# Mutations in a nanobody designed against citrate lyase acyl carrier protein

The target is a bacterial citrate lyase acyl carrier protein.

Target sequence: MNPSKMAVSGSLESSDVMVRVRPAEVLTLEIKSPVLEQYGEAIRETVAEVLADRGVTAAEIELIDRGALDCTIRARLQTALERSID

Starting nanobody, numbered sequentially rather than by antibody convention: EVQLVESGGGLVQPGGSLRLSCAASGFTGRISLSAWYRQAPGKGRELVAGITAGSSIKYADSVKGRFTISRDNAKNTLYLQMNSLRPEDTAVYYCAAFVLREGPGGRGTMYWGQGTLVTVSS

Predicted complex (target, then binder):
């Protein structure tokens, strides 16, 4: 289900991730992470799993990672997507 | 230029089978999610099945047990085997690929094919 409004989850604190989602005509993702070179594939896999599980077709998604575990990234992205639905 | 080309749609009787293919070309990054969506007349586009780069698979509840998603990475081709087809499966089926751009940074976007029509009718 696609965002109908802007929503945010998480924080910029150490070991957390801030996720911002908003409505869009196409699905785009931007990831900012200090560990992207080392763990980027795992982060991308986690995001792909959430997008598929929720059937997202169009959204603007920004992930600002401060070293979050994959389970934290999953939770914050799920919460942001849930909050984006009226 | 990124291109996704679907094929294999057609008219089939209820209970029949079809196999859809999606040939992907022009990608300069890794496909993180490959998926089939469908859109029936007067309805929104809904996920049918998706497969991630790590081979995690999701099906819509309405097709679970009847449809099988697969891919051939050597051919850059995504498949949907559709068995036990029902009239409510009638829709345009779209191939989609979520692709991350080459180079530093983590930017990605989803690409769509033009669709292939599946009609399930007596």
């Amino acid at each position: 289900m696609n965002p109908s409004k802007m929503a945010v989850s998480g924080s910029l604190e150490s070991s957390d991730v801030m996720v911002r989602v908003r409505p869009a005509e196409v699905l785009t993702l931007e990831i900012k992470s200090p560990v992207l070179e080392q763990y980027g594939e795992a982060i991308r896999e986690t995001v792909a799993e959430v997008l598929a599980d929720r059937g997202v077709t169009a959204a603007e998604i920004e992930l600002i990672d401060r070293g979050a575990l994959d389970c934290t990234i999953r939770a914050r992205l799920q919460t942001a997507l849930e909050r984006s639905i009226d | 230029e990124v291109q996704l080309v679907e094929s294999g749609g057609g008219l089939v009787q209820p209970g029949g089978s079809l196999r859809l293919s999606c040939a992907a070309s022009g990608f300069t990054g890794r496909i993180s999610l490959s998926a089939w969506y469908r859109q029936a007349p007067g309805k929104g586009r809904e996920l049918v099945a998706g497969i991630t780069a790590g081979s995690s698979i999701k099906y819509a509840d309405s097709v679970k047990g009847r449809f099988t998603i697969s891919r051939d990475n050597a051919k850059n081709t995504l498949y949907l085997q559709m068995n036990s087809l029902r009239p409510e499966d009638t829709a345009v089926y779209y191939c989609a690929a979520f692709v991350l751009r080459e180079g530093p940074g983590g930017r990605g976007t989803m690409y769509w094919g033009q669709g292939t029509l599946v009609t399930v009718s007596s």

All structures and binding effects described here are computed, not measured in the laboratory.

## 1. Glu102Arg

The CDR3 mutant Glu102Arg scores level with the starting design, which remains the running best. Neither side chain makes lasting contact with the target, which probably explains why reversing the charge matters so little.

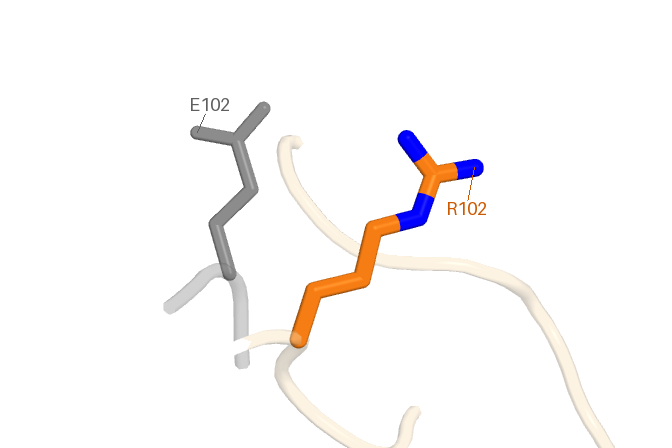
Glu102Arg, with the old side chain gray and the new one orange; target residues, blue in close-ups, are too distant to appear. Only one of the repeated predictions is pictured each time, with dashes for its possible hydrogen bonds; some don't hold up in repeat predictions, and the text doesn't count them.

## 2. Thr52Arg and Ala53Tyr

Together, Thr52Arg and Ala53Tyr in CDR2 are predicted to be very damaging and are dropped. Thr52 hydrogen-bonds to target Glu45 and fits against helical Ala48 and Glu49. In the mutant the binder shifts, bringing Arg52 to target Thr46 and Asp70, and Tyr53 to target Gln38, Tyr39 and Ala42. The original pose may lack room for these larger side chains.

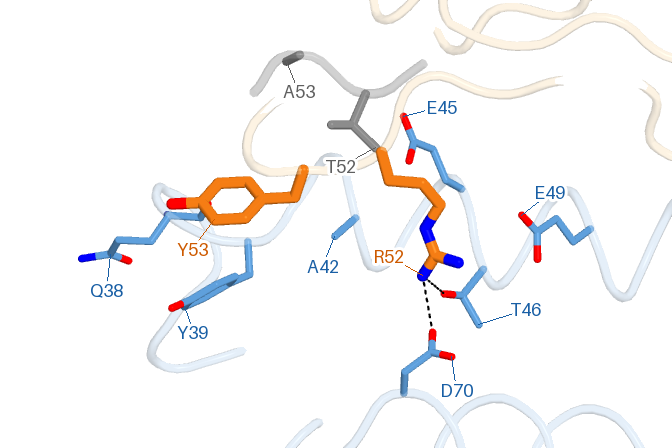
Thr52Arg and Ala53Tyr, with the old binder overlaid on the new pose, near target Gln38, Tyr39, Glu45, Thr46 and Asp70.

## 3. Ser56Arg

Ser56Arg, also in CDR2, scores far below the running best and is discarded. Arginine turns serine's contact with target Glu49 into a salt bridge, but the hydrogen bonds from Thr52 to target Glu45 and from framework Tyr37 to the target's Val56 backbone disappear. The new charge pair apparently cannot offset that disturbance.

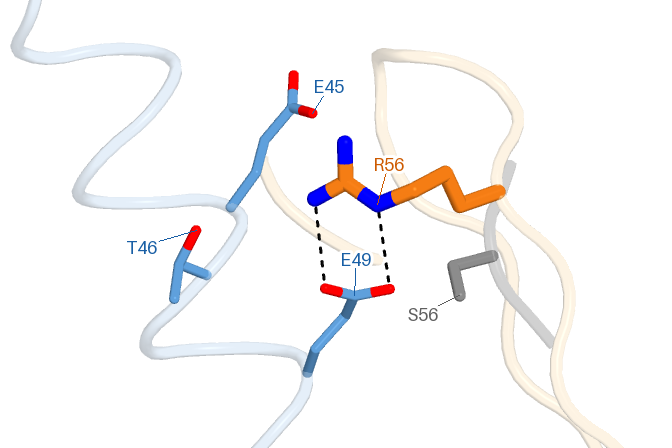
Ser56Arg beside target Glu45, Thr46 and Glu49.

## 4. Arg30Lys and Lys58Gln

Combining Arg30Lys in CDR1 with Lys58Gln in CDR2 is expected to reduce affinity, so neither is kept. Lys30 preserves the salt bridge to target Glu41. Neutral Gln58 still touches target Ala52 and Asp53 but loses the salt bridge to the latter, a plausible cause that this pairing does not isolate.

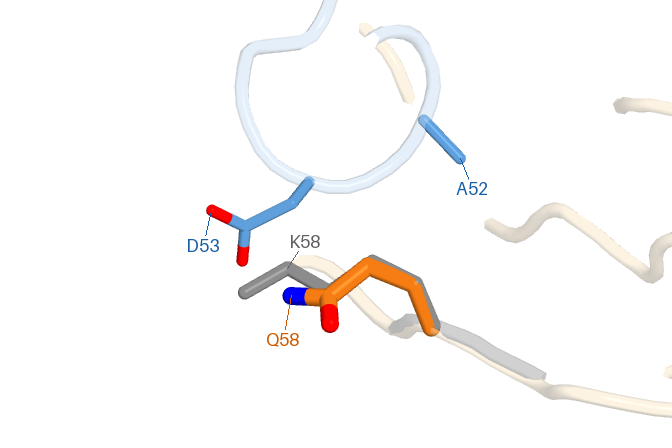
Lys58Gln with target Ala52 and Asp53.

## 5. Glu102Arg and Gly105Thr

The CDR3 pair Glu102Arg and Gly105Thr is predicted to be advantageous and becomes the running best. Whereas Gly105 only grazes target Leu36, Thr105 rests against Glu30 on a target strand, and Arg102 now forms a salt bridge with target Glu41. Since Glu102Arg alone makes little difference, threonine appears to contribute, either directly or by positioning the loop so that arginine can engage.

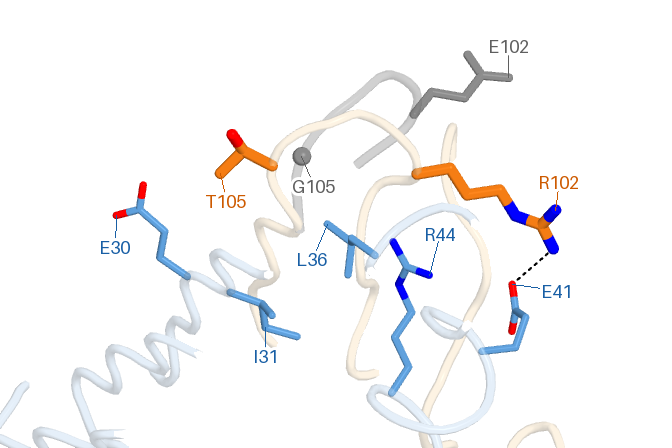
Gly105Thr and Glu102Arg among target Glu30, Ile31, Leu36, Glu41 and Arg44.

## 6. Thr52Asn and Arg102Gln

With Thr52Asn in CDR2 and Arg102Gln in CDR3, the design scores far below the running best and is set aside. Asn52 still hydrogen-bonds to target Glu45 but leaves Ala48 and Glu49 as the binder moves. Gln102 has no stable partner, and target Glu41 loses its salt bridges to binder positions 30 and 102. Either mutation could be responsible.

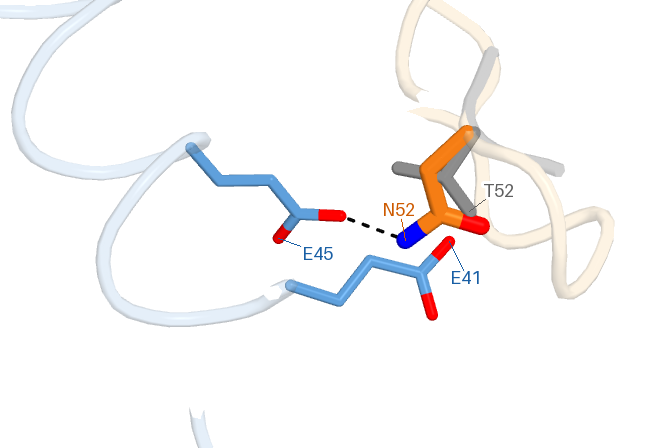
Thr52Asn near target Glu41 and Glu45, with the old binder superimposed on the new pose.

## 7. Leu100Pro and Thr105Ser

Leu100Pro with Thr105Ser, both in CDR3, is predicted to be very harmful and is not retained. Proline keeps leucine's contact with target Arg44 but not with Leu29. Ser105 leaves target Glu30 and takes over the backbone hydrogen bond from binder Gly106 to target Ile31. This suggests a rearranged loop, perhaps because proline restricts the backbone.

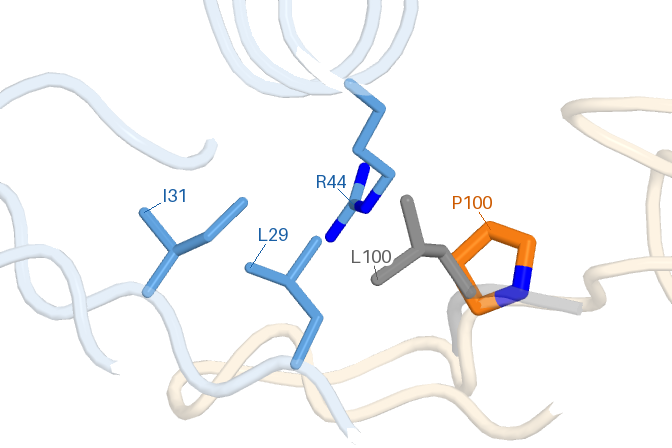
Leu100Pro with target Leu29, Ile31 and Arg44.

## 8. Gly106Asp

The single CDR3 mutation Gly106Asp is expected to enhance affinity and joins the running best. Aspartate retains glycine's backbone hydrogen bond to target Ile31, while its side chain lies against Ile31 and Leu36 and forms a salt bridge with Arg44. These gains seem to outweigh losses elsewhere, including binder Leu100's contact with target Leu29.

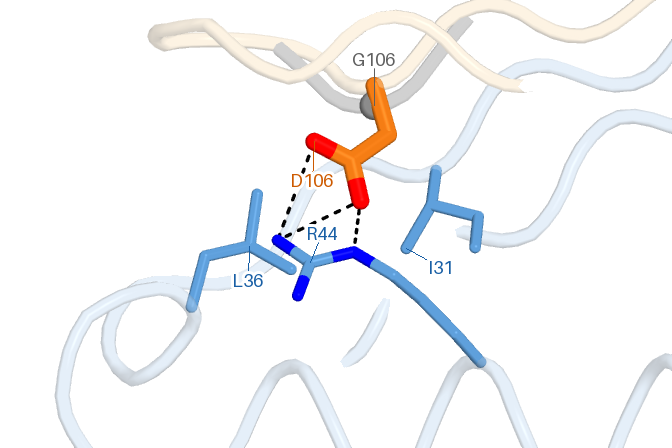
Gly106Asp beside target Ile31, Leu36 and Arg44.

## 9. Thr52Trp and Lys58Tyr

The CDR2 mutant carrying Thr52Trp and Lys58Tyr scores far below the running best, which stands. The original residues lie along the target helix between Glu45 and Asp53. The mutant cannot be placed reliably on the target, so crowding by the aromatic rings is only a conjecture.

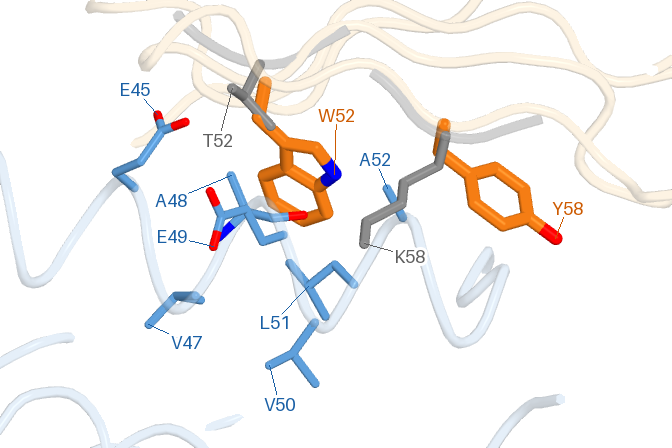
Thr52Trp and Lys58Tyr overlaid on the earlier pose, with target residues including Glu45, Ala48, Glu49 and Ala52.

## 10. Thr52Arg and Gly108Met

Pairing Thr52Arg in CDR2 with Gly108Met in CDR3 is predicted to be severely damaging, and both are dropped. Met108 keeps the backbone bond to target Leu29 and adds packing against Leu29 and Arg44. However, Arg52 exchanges the hydrogen bond to target Glu45 for a salt bridge with Glu49, close to the target's positive Arg74. The binder is displaced, again suggesting that position 52 accommodates bulk poorly.

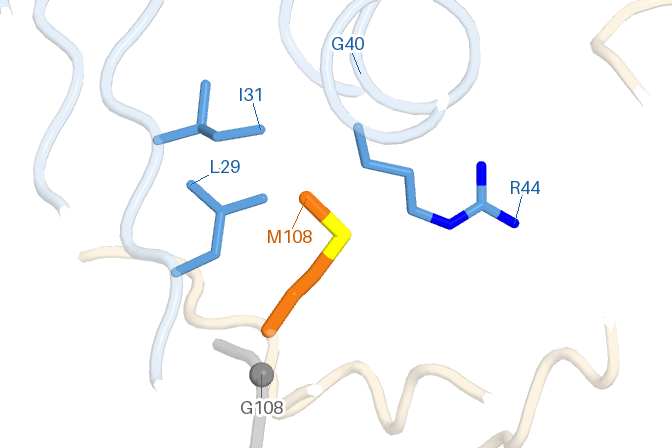
Gly108Met among target Leu29, Ile31, Gly40 and Arg44.

## 11. Arg102Trp and Thr105Arg

Arg102Trp and Thr105Arg in CDR3 are predicted to be tolerated, without displacing the running best. Trp102 lies against target Glu41 and Arg44, but Glu41 loses its salt bridges to the binder. Arg105 gains one with target Glu30 while approaching the target's like-charged Lys32. The gains and losses appear to cancel.

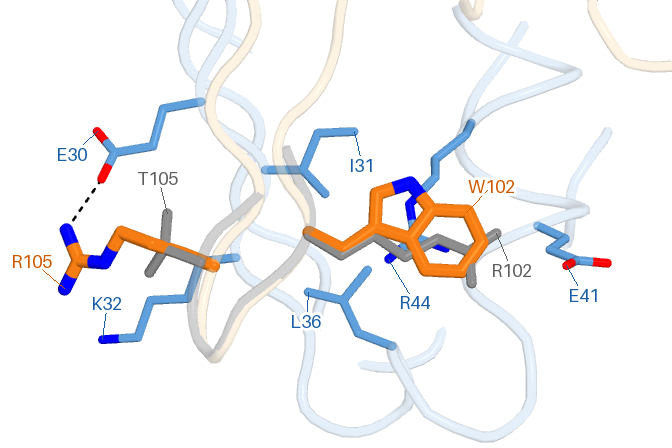
Thr105Arg and Arg102Trp near target Glu30, Lys32, Glu41 and Arg44.

## 12. Leu100Gln and Asp106Tyr

Leu100Gln and Asp106Tyr in CDR3 are together expected to reduce affinity and are not carried forward. Both new side chains touch target Arg44, but its salt bridge to position 106 is gone, as is binder Arg102's bridge to target Glu41. Poorer charge pairing may contribute, as may placing polar glutamine at a previously hydrophobic position.

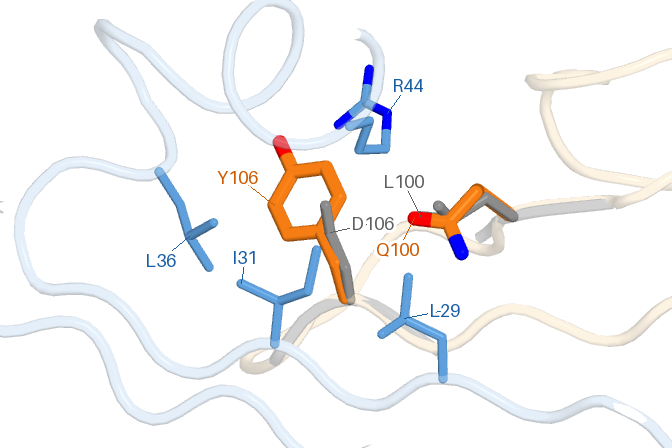
Asp106Tyr and Leu100Gln with target Leu29, Ile31, Leu36 and Arg44.

## 13. Thr105Asp and Asp106Trp

The CDR3 combination of Thr105Asp and Asp106Trp scores about level with the running best, which is unchanged. Asp105 keeps contact with target Lys32 but sits near negative Glu30. Trp106 gives up the salt bridge and spreads across target Leu36, Gly40, Glu41 and Arg44. Broad packing can apparently substitute for the charge at position 106.

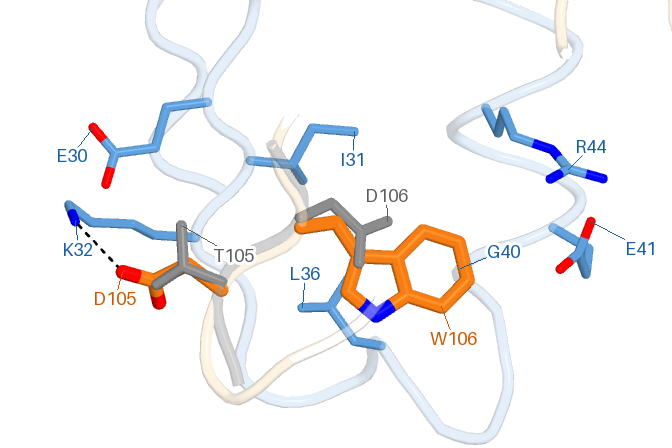
Asp106Trp and Thr105Asp among target Glu30, Lys32, Leu36, Gly40, Glu41 and Arg44.

## 14. Phe98Leu and Leu100Ile

Phe98Leu with Leu100Ile, both in CDR3, is predicted to be helpful and becomes the running best. Phe98 lies against target Leu27, Leu29 and Leu51, whereas Leu98 only brushes Leu29 and Leu51. Ile100 stays against target Arg44 and regains contact with Leu29. The pair may fit this hydrophobic patch more comfortably, although the contacts do not fully explain the gain.

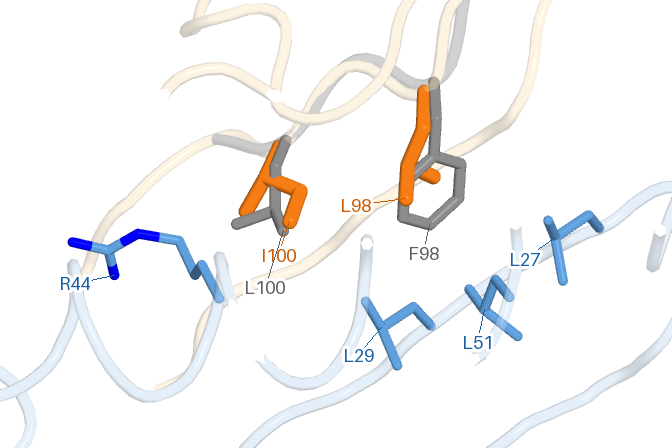
Phe98Leu and Leu100Ile beside target Leu27, Leu29, Arg44 and Leu51.

## 15. Thr105Ile and Met110Leu

Introducing Thr105Ile and Met110Leu into CDR3 is predicted to be harmless but brings no advantage, so neither is kept. Ile105 touches target Glu30 and Lys32 as threonine does, suggesting that the hydroxyl is dispensable. Leu110 preserves the backbone bond and packing with target Leu27 and also reaches Thr57, while binder Tyr37 loses contact with target Gly55.

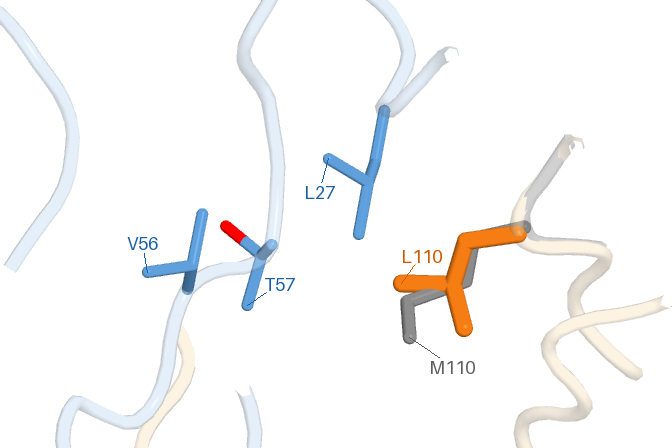
Met110Leu with target Leu27, Val56 and Thr57.

## 16. Ile100Val

Ile100Val in CDR3 scores on a par with the running best, which keeps isoleucine. The shorter valine still meets target Arg44 but no longer reaches Leu29, so that contact alone seems to count for little.

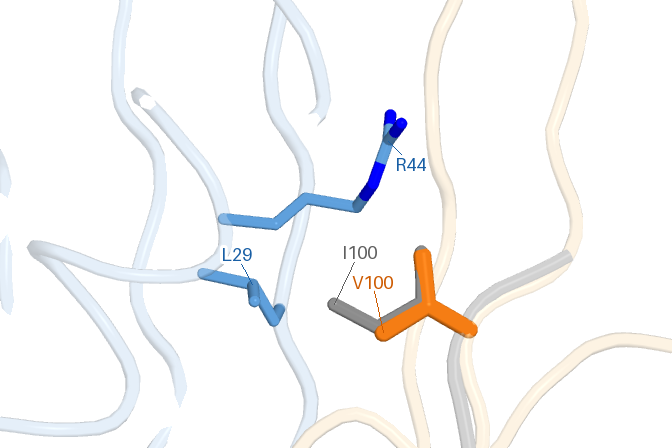
Ile100Val near target Leu29 and Arg44.

## The overall best design and what the target favors

The best design carries Phe98Leu, Leu100Ile, Glu102Arg, Gly105Thr and Gly106Asp, all in CDR3. It scores far above the start, and its interface is predicted with confidence.

Final sequence: EVQLVESGGGLVQPGGSLRLSCAASGFTGRISLSAWYRQAPGKGRELVAGITAGSSIKYADSVKGRFTISRDNAKNTLYLQMNSLRPEDTAVYYCAALVIRRGPTDRGTMYWGQGTLVTVSS

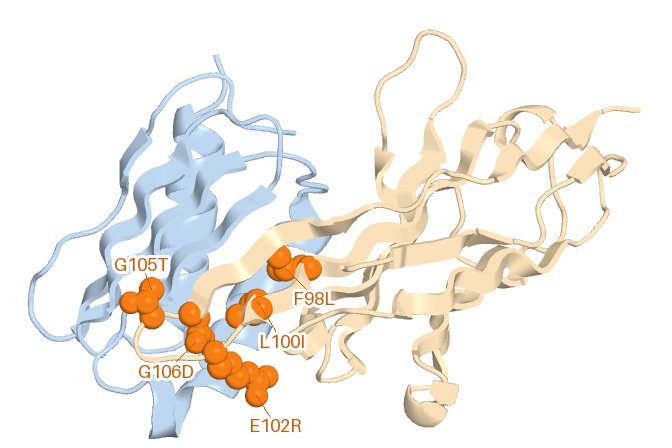
The final complex, with the target pale blue, the binder pale orange and side chains that differ from the start as orange spheres.

The predictions favor a CDR3 whose backbone at positions 106, 108 and 110 hydrogen-bonds to the target strand at Ile31, Leu29 and Leu27. Around this pairing they favor aliphatic side chains at binder positions 98 and 100, threonine at 105 together with arginine at 102, and aspartate at 106 facing target Arg44. This loop allows some variety: position 105 accepts several side chains, and tryptophan is tolerated at 102 or 106 in the combinations tried.

Along the target helix, the favored designs keep small, polar Thr52 and Ser56, with positive residues at binder positions 30 and 58 facing target Glu41 and Asp53. Framework Tyr37 and Trp112 cover the target loop around Thr57. The predictions argue against arginine at binder position 56. On the less direct evidence of double mutants, they also argue against replacing Thr52 or Lys58, and against proline or glutamine at position 100.